Researcher: The target is a YrdC-like domain-containing protein from Helicobacter, possibly just one domain of it.

Target sequence: MVFEESVFLAQSDTTTGLLCLDSKKLNLKKGRQSNQRVIVTLGSFQKLGELVRIPQKYKKMIRNSQKTTFIYRGKNSLVNHSLGIRVVRDSLHNEFLRFFPYLYSTSANPHKQNFNLEFALKSADVWIMDKRGFMPSKASRIFKVGNNNLRIVR

Starting 69-residue minibinder: MDEFLKIYLDESNIVYLEEFEIKKIKKISKYLFEVYVESEKGRKAKFNVVQNEDYEKFKGKKIKIIILL

Co-folded model of the target and the binder:
Amino acid sequence: MVFEESVFLAQSDTTTGLLCLDSKKLNLKKGRQSNQRVIVTLGSFQKLGELVRIPQKYKKMIRNSQKTTFIYRGKNSLVNHSLGIRVVRDSLHNEFLRFFPYLYSTSANPHKQNFNLEFALKSADVWIMDKRGFMPSKASRIFKVGNNNLRIVR
Amino acid sequence: MDEFLKIYLDESNIVYLEEFEIKKIKKISKYLFEVYVESEKGRKAKFNVVQNEDYEKFKGKKIKIIILL
């Protein structure tokens, strides 16, 4: 197994997540359709500008946001459709994220269930642990963002 | 060792990659458990998980862990 192709389990400032360069692997672990859209996490705002065009009206808000995912319309450097991206502001998790250009991310739980040890053992190849352990937490807020429009999704 | 992993470990003095074994699971409350793990090199760690019904079946399971210090 090539390390960078692993499914990772990690805690962050939102919830415990499964992360992978390949979104199809995450969808399979979750029991979802392989082409279901999955958000991306990034370790820095600089990396965001490398993937998508950031609407100028909201750039400062996005740069300063915490625990928030923004959905960017249209195709981008990664996919031919809209993409939800969270820029992580969590120093411990970012020590891991800094080595990747991006990672797809989803909550580390079976659909409509809480995190549990059985699922984690079956789903992840490598666990990324810091002093927090793996604690249930709130998922990120989600907004859809355009040039002159900002819409709450959850 | 994978070349990407070697670069990652070399560039981070606060990161360890080891295989841990689940040694003990302690019930804290109705839905919260502490999982104790130890590596072959003697490192000890613990973490919390939300309950499932039978944690004794996980004793002895092995987990590949990167520890962020």

Where does the binder sit?

Modeller: All structures and binding outcomes here are computed, with nothing measured. The binder's fourth strand pairs with the backbone of target Trp127 and Met129. Its first helix lies against target Phe3 and Phe99, while its third strand and the following loop cover target Phe115, Leu117, Leu121 and Phe134 to Pro136.

Researcher: With the start as the running best, how do the binder mutations p.Phe47Tyr, p.Lys61Glu and p.Lys64Arg fare together?

Modeller: Predicted binding is impaired. Binder Phe47 touches target Trp127, Met129 and Phe134; tyrosine keeps Met129 but trades the aromatic partners for Gly133, so its hydroxyl may suit this greasy patch poorly. Binder Glu61 still meets target Leu121, and Arg64 moves from target Val126 to Met1. Any of these mutations could contribute.

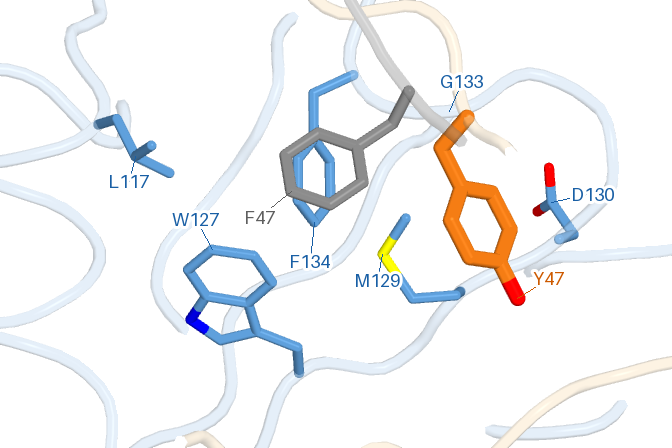
The p.Phe47Tyr site, with the old side chain gray, the new one orange, and target residues including Trp127, Met129 and Phe134 blue. Each close-up shows one of several predicted models, with close polar atoms joined by dashes; the text counts only contacts that most of the models share.

Researcher: Rank p.Ile14Val, p.Asn48Asp and p.Ile63Gly against the running best.

Modeller: The running best is predicted to bind far more strongly, and the variant cannot be placed reliably. Glycine removes the side chain covering target Leu121 and Trp127, while aspartate brings charge beside target Met135; either could be costly. Binder Ile14 has no steady contact to lose.

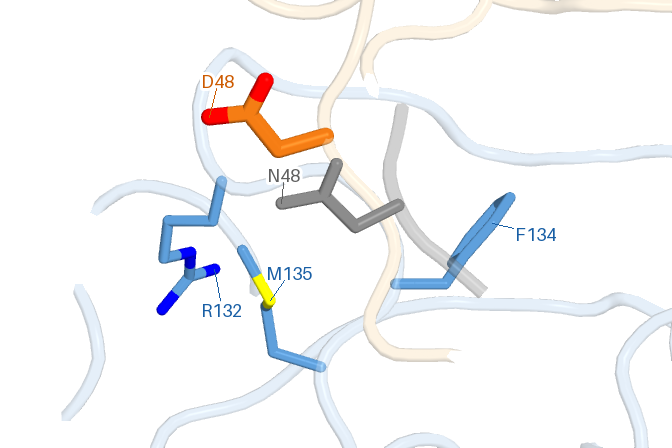
The p.Asn48Asp site with target Arg132, Phe134 and Met135.

Researcher: Any binding benefit from p.Asp2Glu with p.Tyr8Phe?

Modeller: No predicted benefit, and no harm. Binder position 2 loses its hydrogen bond to the target Phe3 backbone but escapes the like charge of target Glu4. Binder Phe8 keeps target Phe99 and adds Phe3 and Phe96. These changes may cancel or matter little, and the start stays.

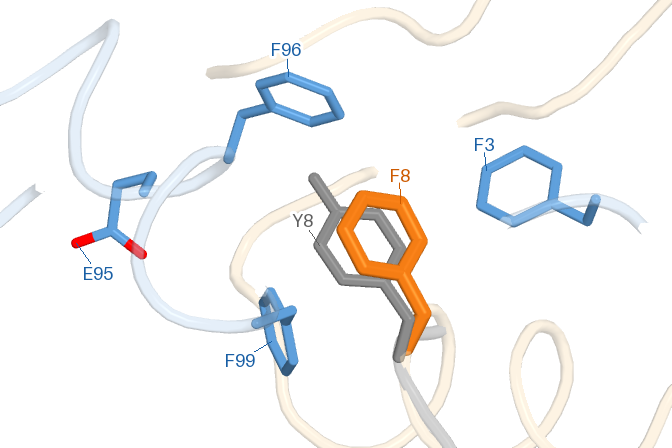
The p.Tyr8Phe site with target Phe3, Phe96 and Phe99.

Researcher: Suppose p.Asp2Glu and p.Leu68Lys are present. Is this a poorer binder?

Modeller: Yes, far poorer in the prediction, with no dependable placement. Binder Leu68 rests on target Ile128 and pairs with the Met129 backbone. Since p.Asp2Glu also occurs in the neutral variant, charge at this hydrophobic contact is the likelier cause.

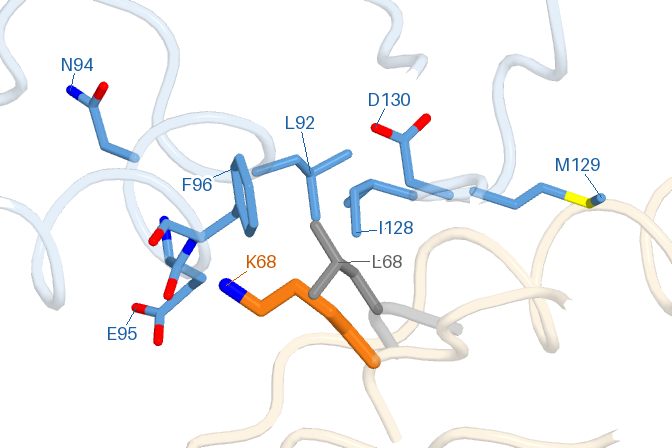
The p.Leu68Lys variant laid onto the earlier design's pose, with target Phe96, Ile128 and Met129.

Researcher: Characterise the outcome of p.Ala45Arg, p.Asn48Asp and p.Ile66Arg.

Modeller: Modelled binding is greatly impaired, and no convincing complex emerges. Binder Ile66 sits among target Phe3, Val126 and Ile128, where arginine would probably bury a charge. The other mutations put charges near target Met129 and Met135, so blame cannot be assigned.

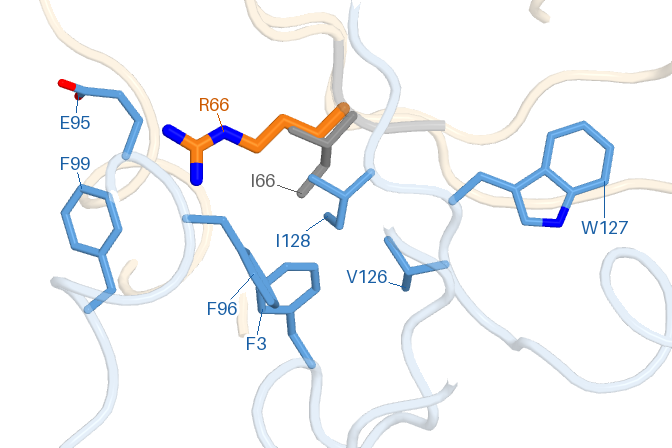
The p.Ile66Arg site with target Phe3, Val126 and Ile128.

Researcher: Which binds more strongly, the running best or p.Phe47Trp with p.Phe58Val?

Modeller: The running best, by a wide predicted margin; the variant's position is uncertain. Tryptophan may be too bulky against target Trp127, Met129 and Phe134, and valine may be too short to cover target Leu117, Glu118 and Leu121 as binder Phe58 does.

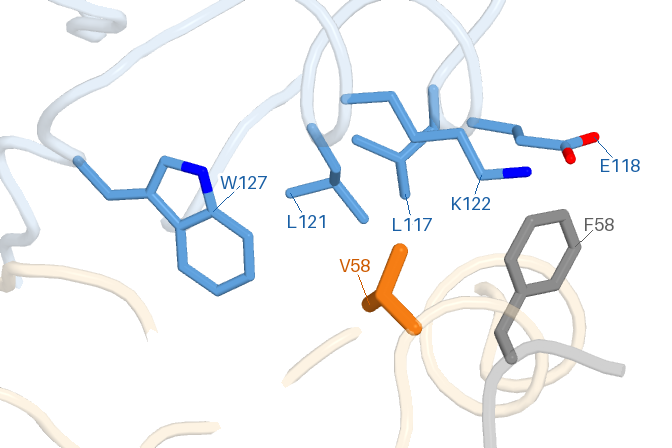
The p.Phe58Val site with target Leu117, Glu118 and Leu121.

Researcher: Any benefit from p.Glu11Gln, p.Ser12Glu and p.Phe58Arg?

Modeller: None. They are a large predicted liability, leaving no trustworthy binding mode. Arginine plausibly suits target Leu117 and Leu121 poorly. Binder Glu11 and Ser12 both touch target Phe99, though, so their replacements may also matter.

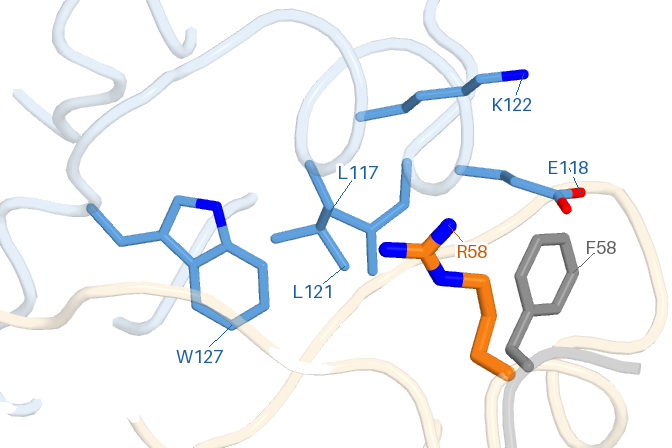
The p.Phe58Arg site with target Leu117, Glu118 and Leu121.

Researcher: Would p.Asn48Val with p.Val49Ile make a poorer binder?

Modeller: Yes, a much poorer one is predicted, without a settled pose. Binder Asn48 touches target Met135, and binder Val49 touches target Phe115. Those contacts don't explain why such modest changes cost so much.

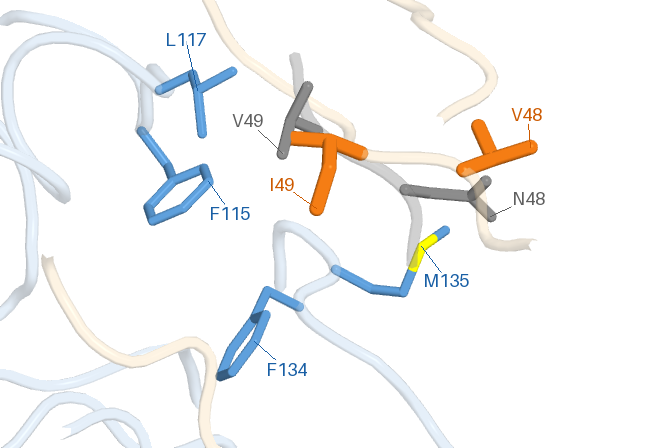
The p.Asn48Val and p.Val49Ile variant laid onto the earlier design's pose, with target Phe115, Leu117, Phe134 and Met135.

Researcher: What is the outcome of p.Ile7Lys, p.Phe58Leu and p.Ile66Leu?

Modeller: Greatly improved predicted binding, making this the running best. Binder Leu58 keeps target Leu117, Glu118 and Leu121. Binder Leu66 keeps the strand pairing and target Phe3 and Ile128, but releases Val126. Binder Lys7 makes no steady contact. Elsewhere, binder Leu17 gains target Phe3, and binder Val49 gains target Leu117 and Phe134. The leucines may let the hydrophobic face settle better, though no mutation is isolated.

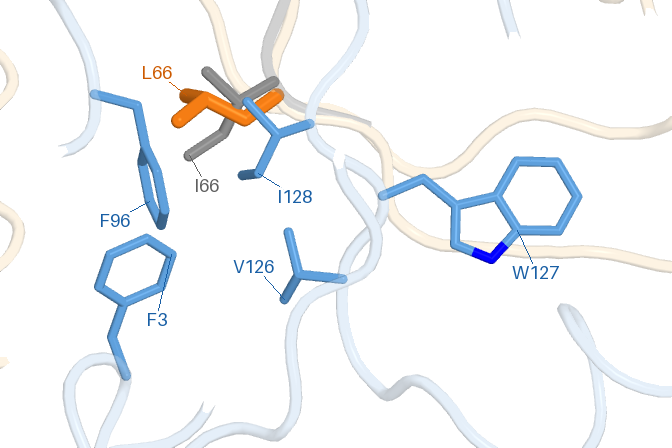
The p.Ile66Leu site with target Phe3, Val126 and Ile128.

Researcher: Rank p.Phe47Ser with p.Val50Phe against that running best.

Modeller: The running best is predicted to be stronger. Binder Ser47 retains target Met129 but loses Trp127, Gly133 and Phe134, and binder Val49 also loses Phe134. Binder Phe50 keeps valine's contacts, which points to the missing ring at position 47.

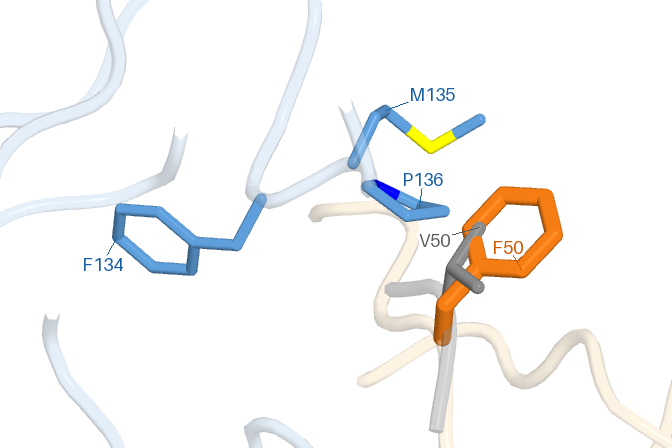
The p.Val50Phe site with target Phe134, Met135 and Pro136.

Researcher: Is anything gained from p.Val50Phe, p.Gln51Met and p.Asn52Glu?

Modeller: No, they are a major predicted liability. Binder Met51 still touches target Leu117 but loses glutamine's hydrogen bond to that backbone and its contact with target Asn116. Binder Phe50 keeps the same partners, and Glu52 gains a hydrogen bond to target Asn114. Losing the glutamine amide is a plausible but unproven cause.

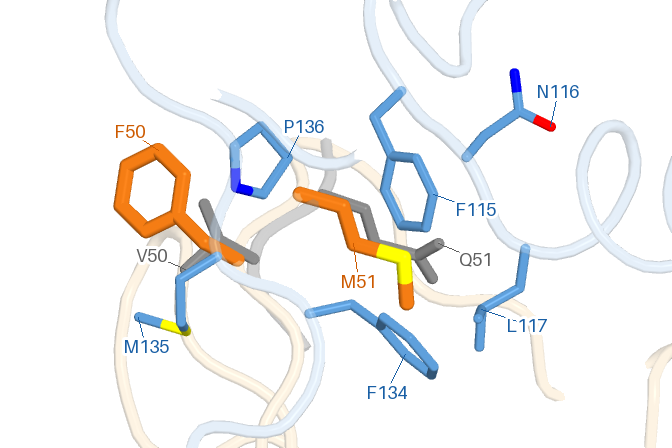
The p.Val50Phe and p.Gln51Met sites with target Asn116, Leu117 and Met135.

Researcher: Suppose the binder carries p.Tyr8Ile and p.Leu17Phe. Does it become poorer?

Modeller: No, it is predicted to be better, and both carry forward. Binder Ile8 keeps target Phe99 and adds Phe3, while binder Phe17 extends from target Phe3 to Met1 and Val126. Binder Lys64 gives up target Val126, but fuller nonpolar coverage around target Phe3 may outweigh that.

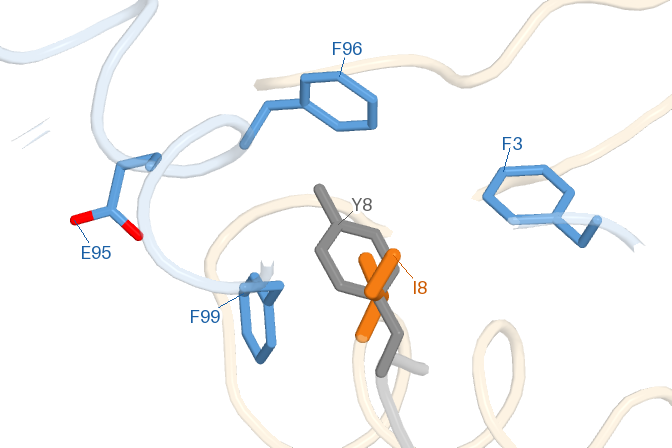
The p.Tyr8Ile site with target Phe3, Phe96 and Phe99.

Researcher: Characterise p.Glu11Asn, p.Lys46Arg and p.Ile67Lys.

Modeller: Computed binding improves, and all three join the running best. Binder Asn11 hydrogen-bonds to target Arg98, replacing a backbone-mediated bond, and binder Asn13 gains a hydrogen bond to target Glu95. Binder Arg46 has no steady contact, and Lys67 touches target Met129 as isoleucine does. The loop's polar contacts may compensate for some lost packing on target Phe99 and Met135.

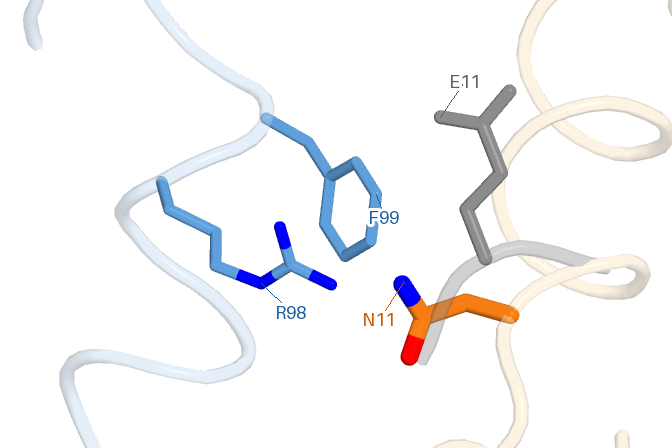
The p.Glu11Asn site with target Arg98 and Phe99.

Researcher: How do p.Leu5Ile, p.Ile63Gln and p.Leu68Trp rank against the running best?

Modeller: The running best is expected to bind far more strongly. Binder Gln63 loses target Leu121, bonding to the target Ala124 backbone instead. Binder Trp68 leaves target Ile128 and Asp130 for Glu95, while binder Ile5 keeps target Phe3. The pose shifts, and hydrogen bonds from binder Asp2 and Asn13 disappear. Polarity at 63 and bulk at 68 may both disturb the fit.

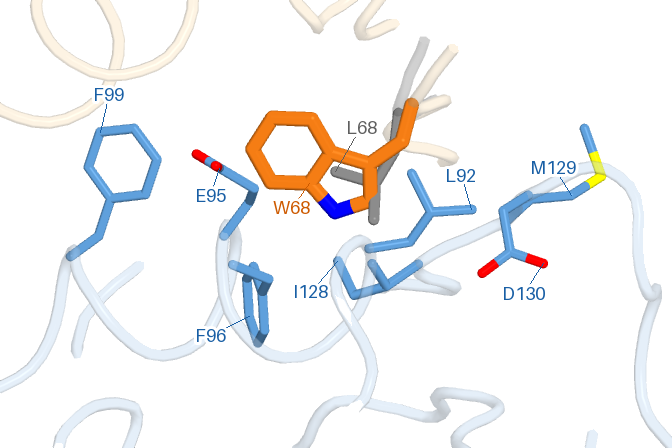
The p.Leu68Trp site with target Glu95, Phe96 and Ile128.

Researcher: Any benefit from p.Asn13Asp, p.Ile22Lys and p.Val35Phe?

Modeller: None. Predicted binding falls sharply, with no reliable arrangement. Aspartate could repel target Glu95, lysine puts charge against target Leu121, and phenylalanine might crowd target Leu117, which valine only grazes. Their effects cannot be separated.

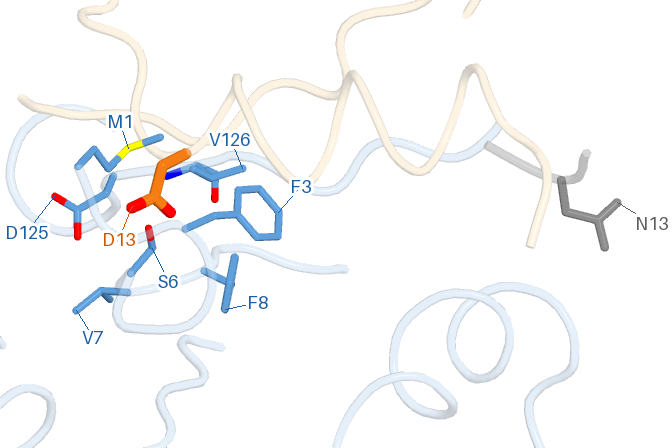
The p.Asn13Asp variant laid onto the earlier design's pose, with target Met1, Phe3 and Val126.

Researcher: With p.Asn11Glu and p.Val50Phe, would the binder be poorer?

Modeller: No, it is predicted to be about as good, so the running best stays. Binder Glu11 forms a salt bridge with target Arg98, and binder Phe50 adds target Pro136. Unless the effects offset, both positions tolerate these swaps, suggesting that the earlier p.Val50Phe variants suffer from their other mutations.

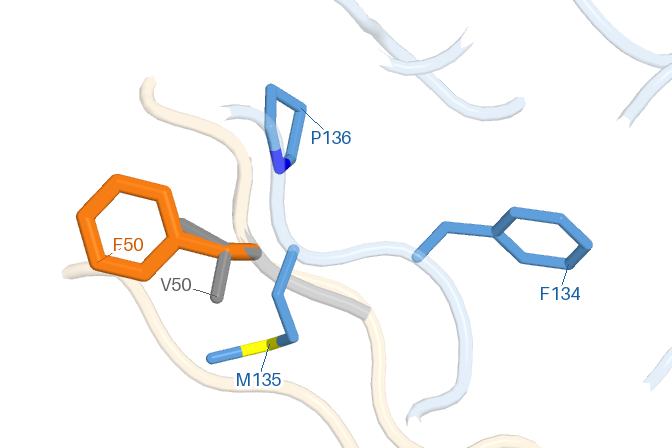
The p.Val50Phe site with target Phe134, Met135 and Pro136.

Researcher: Which design is best overall?

Modeller: The one combining p.Ile7Lys, p.Tyr8Ile, p.Glu11Asn, p.Leu17Phe, p.Lys46Arg, p.Phe58Leu, p.Ile66Leu and p.Ile67Lys. It is predicted to bind far better than the start, with a confidently modelled interface.

Its sequence: MDEFLKKILDNSNIVYFEEFEIKKIKKISKYLFEVYVESEKGRKARFNVVQNEDYEKLKGKKIKILKLL

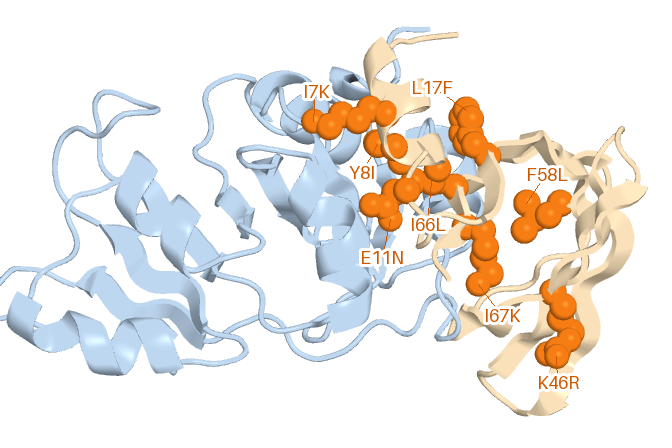
The final complex, with the target pale blue, the binder pale orange, and side chains differing from the start as orange spheres.

Researcher: What does this target want from a binder?

Modeller: The predictions favor a strand paired with target Trp127 and Met129, carrying medium-sized aliphatic side chains: binder Ile63 against target Leu121 and Trp127, and binder Leu66 and Leu68 against target Phe96 and Ile128. They also favor binder Phe47 on target Trp127 and Phe134, binder Leu58 on target Leu117 and Leu121, and nonpolar binder residues 4, 8 and 17 around target Phe3.

At the edges, they favor hydrogen bonds from binder Gln51 to the target Leu117 backbone and binder Asn13 to target Glu95, with asparagine or glutamate at binder position 11 facing target Arg98.

Because the mutations come in groups, the cautions are inferences. In the binder, avoid charge at 58, 66 and 68, glycine or a polar residue at 63, and extra bulk at 68. Be wary of replacing Phe47 or Asn48, since every variant that does so is predicted to bind worse.